The target was a DUF2249 domain-containing protein from Actinomycetes, possibly a single domain of it.

Target sequence: MNLPLVDASKGPSIPTLNASEIPHAVRHGAIHGALGTLNVGESMILIAPHDPLPLLKEVDQREESFTREYLKKEPKEVHIKFTRTA

Starting nanobody, numbered sequentially along the chain: QVQLQESGGGLVQAGGSLRLSCAASGRTGSPYNMAWFRQTPGKEREFVAAIRIRNGRALYADSVKGRLTISRGNAKNTVSLQMNVLKPDDTAVYYCAALIRERDGKQSYWGQGTQVTVSS

All structures and effects on binding described here were computed, and none was measured.

## Variant 1

The first mutation was p.Leu99Phe, in the nanobody's CDR3, where leucine packed against target strand residues Ser65, Phe66 and Thr67. The predicted verdict was strongly destabilizing for binding. The variant could not be placed reliably on the target, perhaps because a rigid aromatic ring was too bulky for this spot.

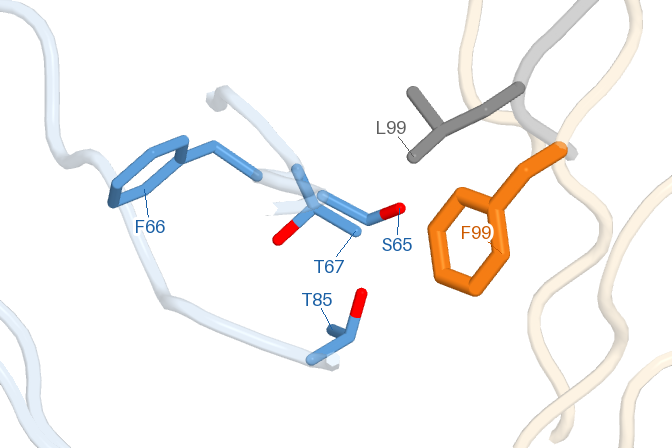
The p.Leu99Phe site with target Ser65, Phe66, Thr67 and Thr85, showing the old side chain in gray, the new one in orange and target residues in blue. Here and below, any dashes link polar atoms that lie close in one sampled model; the text follows the consensus of the predictions, so the two can differ.

## Variant 2

In CDR2, p.Leu59Val shortened a side chain that rested on target loop residue Val40. The predicted outcome was a gain of affinity, and this variant became the incumbent. Valine kept the same hydrophobic contact, so a smaller group evidently sufficed, although the contacts did not explain the gain.

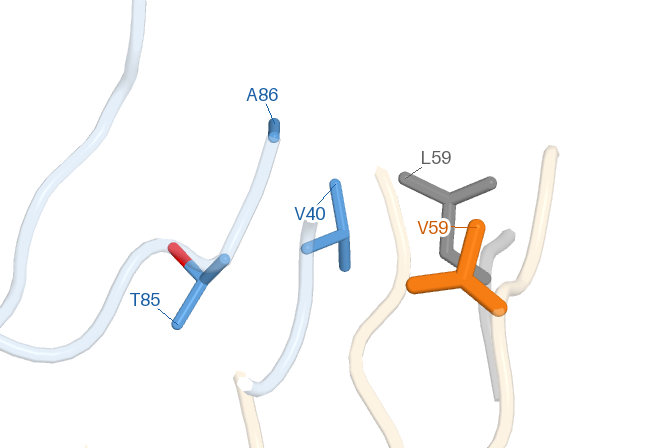
The p.Leu59Val site beside target Val40, Thr85 and Ala86.

## Variant 3

The combination p.Leu99Ser/p.Gln107Phe/p.Ser108Gly altered CDR3. Leu99 lay against target Ser65 to Thr67, Gln107 grazed target Arg68, and Ser108 packed on target Thr67 while hydrogen-bonding to the Arg68 backbone. Incorporating these mutations was predicted to reduce affinity sharply. No dependable complex emerged. Removing both a hydrophobic side chain and a hydroxyl could have loosened the hold on the strand, but no mutation could be blamed individually.

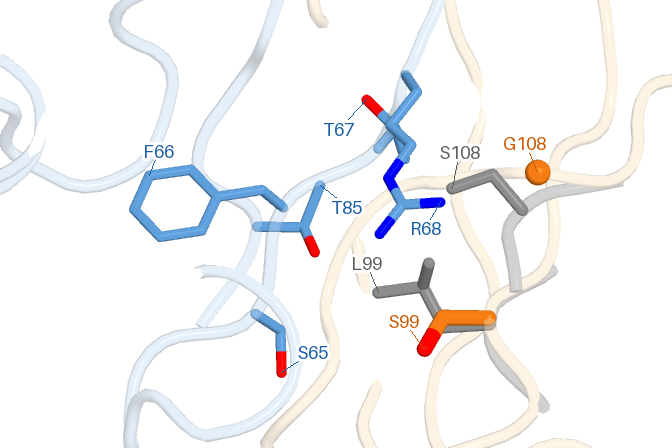
The p.Leu99Ser and p.Ser108Gly sites, overlaid on the earlier pose, with target Ser65 to Arg68.

## Variant 4

Next, p.Gln107Tyr replaced the CDR3 glutamine that only brushed target Arg68. The mutation appeared to leave predicted affinity far below the incumbent's. The binding arrangement became uncertain. Glutamine's marginal contact did not account for this, though an aromatic residue might have disturbed the loop's shape.

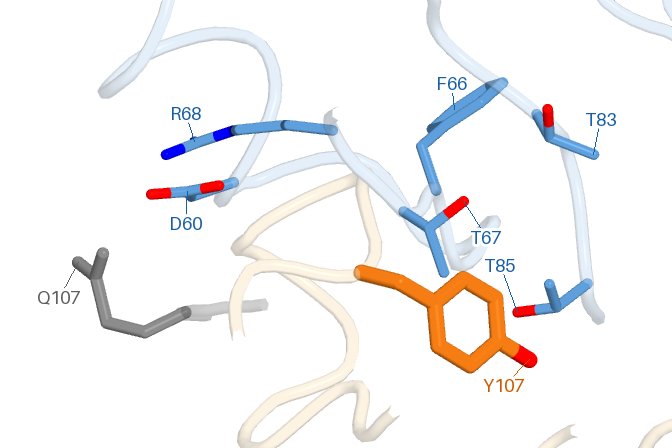
The p.Gln107Tyr site, overlaid on the earlier pose, with target Asp60, Thr67 and Arg68.

## Variant 5

Also in CDR3, p.Asp104Tyr replaced an acidic residue that barely reached Asp60 on a target helix. In the modelled complex, the variant bound less favorably than the incumbent. Tyrosine found no consistent partner, and the salt bridge between framework Arg45 and target Glu69 disappeared. The ring seemed to offer nothing to offset that loss.

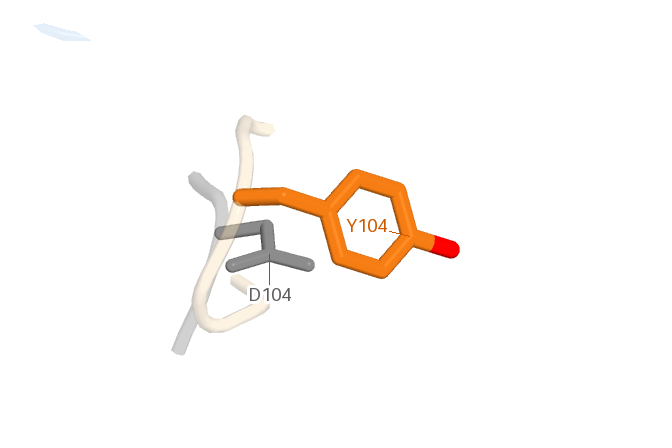
The p.Asp104Tyr site, with no target residue near enough to be drawn.

## Variant 6

The pair p.Leu99Asn/p.Lys106Tyr changed the leucine lying on target Ser65 to Thr67 and a CDR3 lysine. Lys106 packed on target Asp60, bonded to it through its own backbone, and hydrogen-bonded to the target backbone at Arg62 and Glu64. The change was computed to be strongly destabilizing for binding. No reliable pose was found. Losing hydrophobic packing, or a positive charge beside an acidic region, could each have been responsible.

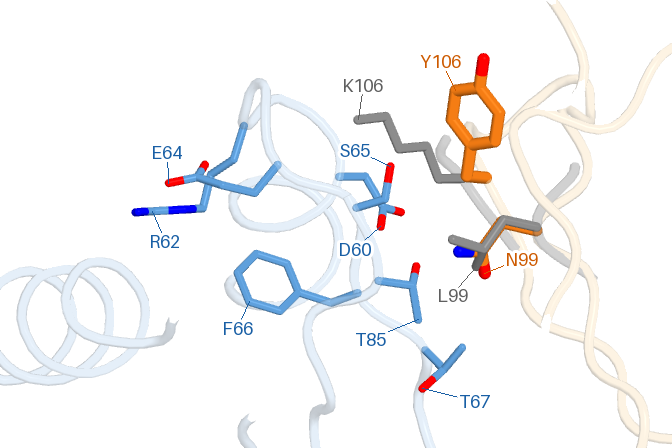
The p.Leu99Asn and p.Lys106Tyr sites, overlaid on the earlier pose, with target Asp60, Arg62 and Glu64 to Thr67.

## Variant 7

This variant carried p.Tyr32Asn/p.Leu99Phe/p.Ser108Val. Tyr32 in CDR1 skimmed target Ser65, Leu99 covered target Ser65 to Thr67, and Ser108 met target Thr67 and the Arg68 backbone. The prediction was a large loss of affinity. The complex was poorly defined, as it had been with Phe99 alone, so little could be concluded about the other mutations.

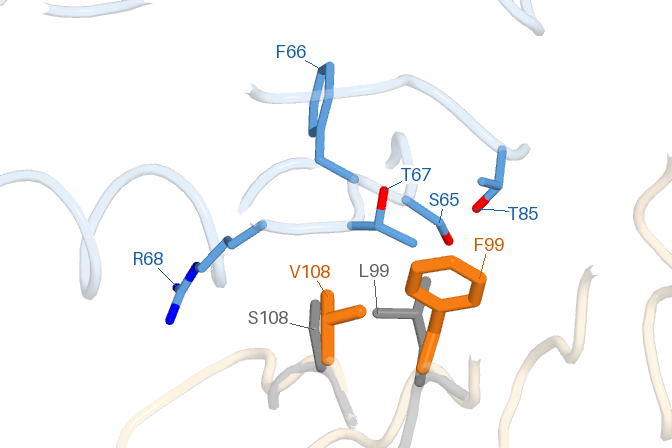
The p.Leu99Phe and p.Ser108Val sites, overlaid on the earlier pose, with target Ser65 to Arg68.

## Variant 8

With p.Ser108Glu, a charged residue replaced the serine that sat on target Thr67 and hydrogen-bonded to the Arg68 backbone. Incorporating it was expected to reduce affinity greatly. The nanobody had no trustworthy placement. Glutamate is longer than serine and cannot ordinarily donate a hydrogen bond, which probably suited this close approach to the strand poorly.

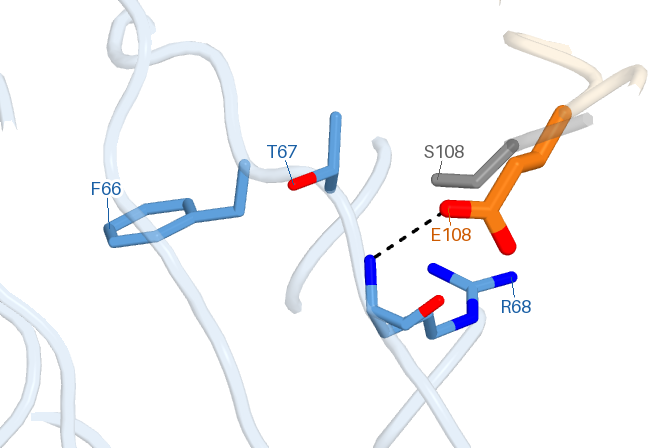
The p.Ser108Glu site beside target Phe66, Thr67 and Arg68.

## Variant 9

In CDR1, p.Tyr32Arg replaced the tyrosine that lightly touched target Ser65. This seemed to leave computed affinity much lower than the incumbent's. No convincing complex formed. A positive charge near target Arg62 might have been unfavorable, but the contacts gave no firm explanation.

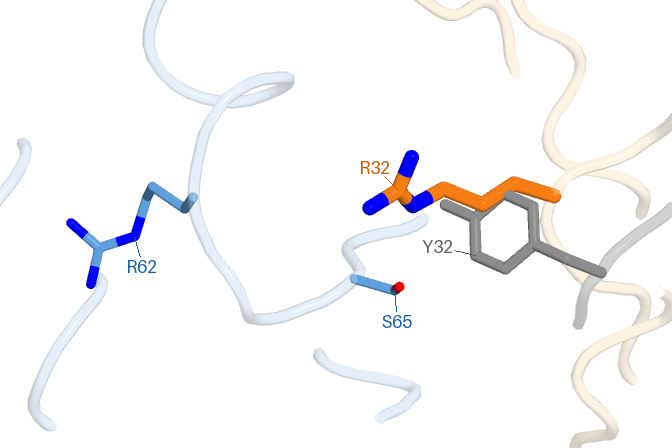
The p.Tyr32Arg site with target Arg62 and Ser65.

## Variant 10

The mutation p.Leu99Ile exchanged the leucine on target Ser65, Phe66 and Thr67 for its isomer. In the modelled complex, the variant bound more favorably and became the incumbent, retaining Val59.

Isoleucine packed on Ser65 and Thr67. The nanobody's Asn33 gained a hydrogen bond to target Ser65 and packing on Ala86, while its Glu44 reached target Leu71. In exchange, Lys106 lost its earlier packing and hydrogen bond with target Asp60, and Ser108 lost its bond to the target's Arg68 backbone. Branching nearer the backbone may have seated the loop better while preserving size and hydrophobicity.

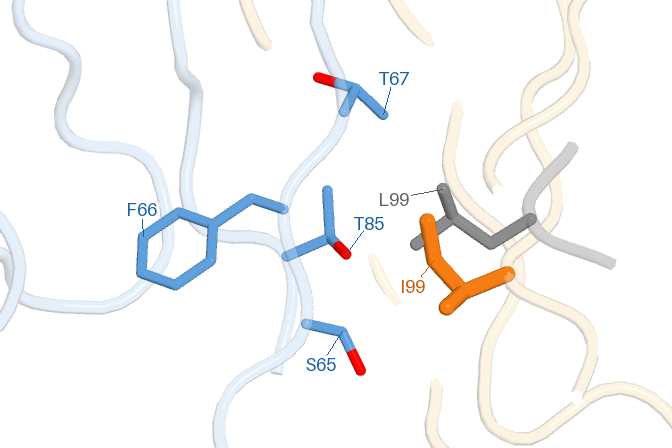
The p.Leu99Ile site with target Ser65, Phe66, Thr67 and Thr85.

## Variant 11

The combination p.Gly105Ser/p.Lys106Arg/p.Ser108Thr lay within CDR3. Gly105 grazed target Asp60 and Gln61, and Ser108 packed on target Thr67. Lys106 now hydrogen-bonded to target Ser65 and the backbone at Asp60, Arg62 and Glu63. The predicted verdict was stabilizing for binding, and all three mutations entered the incumbent.

Ser105 hardly touched the target. Arg106 packed on Asp60 and bonded to its backbone, while its own backbone bonded to Asp60 and Arg68. Thr108 packed on Thr67 and Arg68 and restored the bond to the Arg68 backbone. Elsewhere, the nanobody's Asp104 formed a salt bridge with target Lys57 and its Phe47 gained packing on target Val40 and Thr85, although Asn33 and Phe37 lost some packing. Keeping the charge at 106 and the hydroxyl at 108 while enlarging both side chains plausibly helped, but their contributions were not separated.

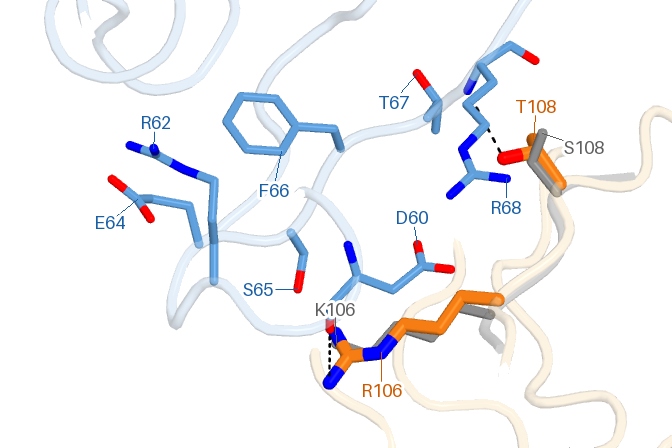
The p.Lys106Arg and p.Ser108Thr sites, with the old binder overlaid on the new pose, near target Asp60, Thr67 and Arg68.

## Variant 12

At the base of CDR3, p.Ala97Asn enlarged a residue that just reached target Thr67. The predicted outcome was a large loss of affinity. Asparagine packed on Thr67, and framework Phe37 regained target Thr85. However, the nanobody lost the Asn33 bond to target Ser65, along with Phe47 packing on Thr83 and Ala50 packing on Thr85. The extra bulk may have displaced neighboring contacts.

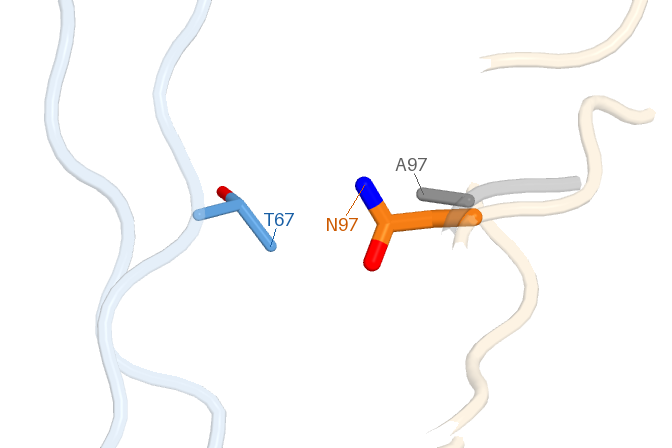
The p.Ala97Asn site beside target Thr67.

## Variant 13

The mutation p.Ala97Met put a long hydrophobic side chain in place of the alanine skimming target Thr67. Incorporating it was predicted to reduce affinity severely. The pose could not be established. Since polar and hydrophobic replacements had both fared badly, limited space was the likelier cause.

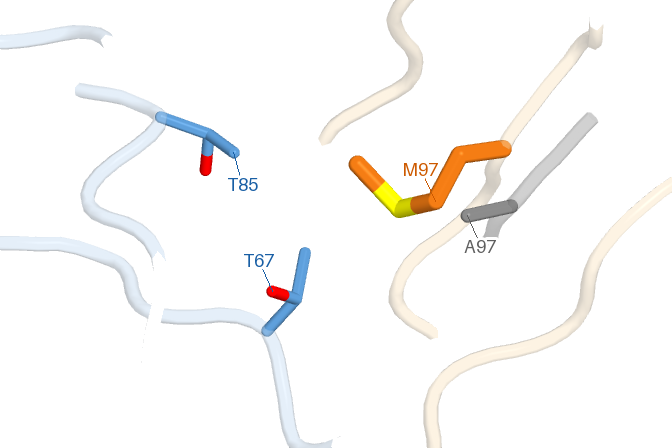
The p.Ala97Met site with target Thr67 and Thr85.

## Variant 14

Next came p.Ala50Tyr/p.Ser105Ala/p.Thr108Arg. Ala50 in CDR2 packed on target Thr85, Ser105 brushed target Asp60, and Thr108 lay on target Thr67 and Arg68, bonding to the latter's backbone. Together they appeared to leave predicted affinity far lower. No reliable complex was obtained. Tyrosine or arginine could have crowded a site previously filled by a small residue, though neither was tested alone.

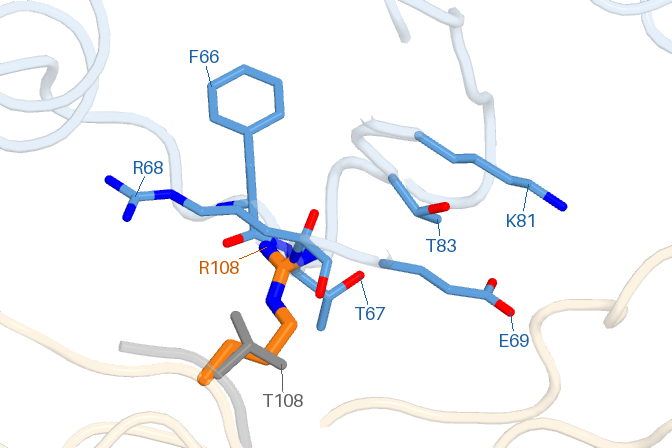
The p.Thr108Arg site, overlaid on the earlier pose, with target Phe66 to Glu69, Lys81 and Thr83.

## Variant 15

In p.Ala97Val/p.Asp104Phe/p.Ser105Asp, the outgoing Ala97 and Ser105 lightly touched target Thr67 and Asp60, respectively, while Asp104 formed the salt bridge with target Lys57. In the modelled complex, the variant bound less favorably than the incumbent. Val97 packed on Thr67, Phe104 had no lasting contact, and Asp105 sat close to the like-charged Asp60. The nanobody's Asn33 also lost its bond to target Ser65. Charge repulsion, the missing salt bridge and crowding at 97 could all have contributed.

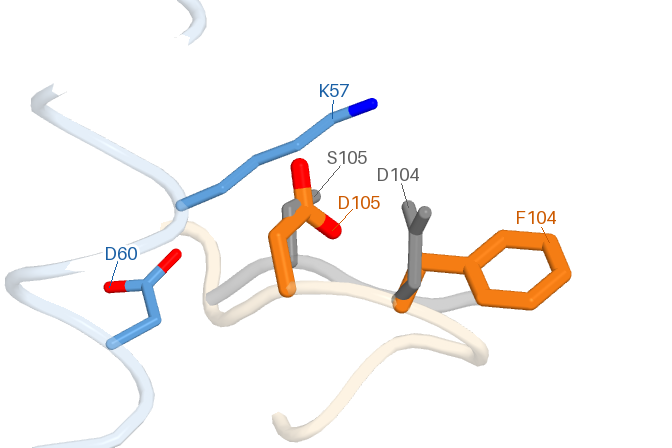
The p.Asp104Phe and p.Ser105Asp sites with target Lys57 and Asp60.

## Variant 16

The pair p.Tyr32Ile/p.Ser105Gly replaced a CDR1 tyrosine that no longer held a consistent contact and a serine that grazed target Asp60. The computed verdict was stabilizing for binding, making this the incumbent. Ile32 brushed target Ser65, Gly105 still barely met Asp60, and Ile99 gained packing on target Phe66. The Asn33 bond to target Ser65 and the Asp104 salt bridge to target Lys57 were lost. Closer packing on the strand may have outweighed these losses, but neither mutation could be credited alone.

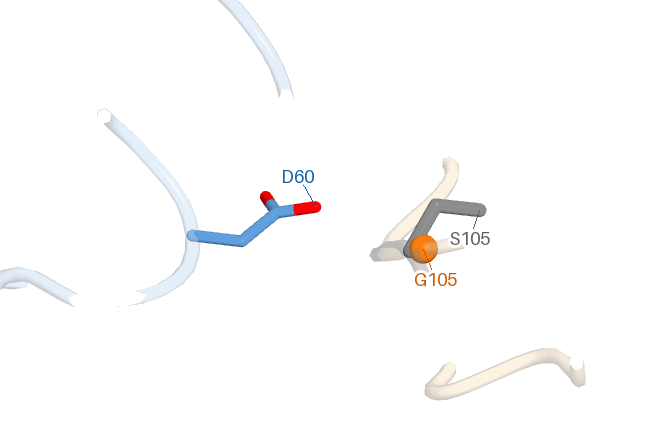
The p.Ser105Gly site beside target Asp60.

## What the predictions favored

The best design overall was variant 16, carrying p.Tyr32Ile/p.Leu59Val/p.Leu99Ile/p.Lys106Arg/p.Ser108Thr, with position 105 back to its original glycine. It was predicted to bind far better than the starting nanobody, through a confidently modelled interface.

Final sequence: QVQLQESGGGLVQAGGSLRLSCAASGRTGSPINMAWFRQTPGKEREFVAAIRIRNGRAVYADSVKGRLTISRGNAKNTVSLQMNVLKPDDTAVYYCAAIIRERDGRQTYWGQGTQVTVSS

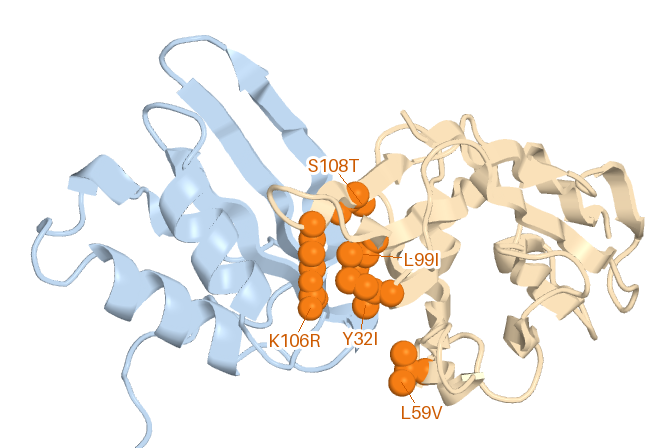
The whole final complex, with the target in pale blue, the nanobody in pale orange and side chains that differ from the start as orange spheres.

The predictions favored a close fit along the target strand from Ser65 to Glu69. This called for a medium, branched hydrophobic residue at nanobody position 99, a small hydroxyl-bearing one at 108 and alanine at 97. Trp110 packed on the same strand and, like Thr108, bonded to the Arg68 backbone, while Arg52 bonded to Ser65. Beside target Asp60, the favored designs kept a long, positively charged residue at 106 and a small, uncharged one at 105.

The framework and other loops supplied the rest. Nanobody Phe37, Phe47, Ala50 and Val59 provided nonpolar packing across target Val40, Gly41, Thr67, Thr83 and Thr85, and Asn33 hydrogen-bonded to Thr85. Nanobody Glu44 and Arg45 paired with the opposite charges of target Lys81 and Glu69.

The predictions disfavored aromatic residues at 99, 104 and 107, larger side chains at 97, long charged ones at 108, and arginine at 32. Polar residues at 99 and aspartate at 105 were also suspect, although they were tested only in combinations.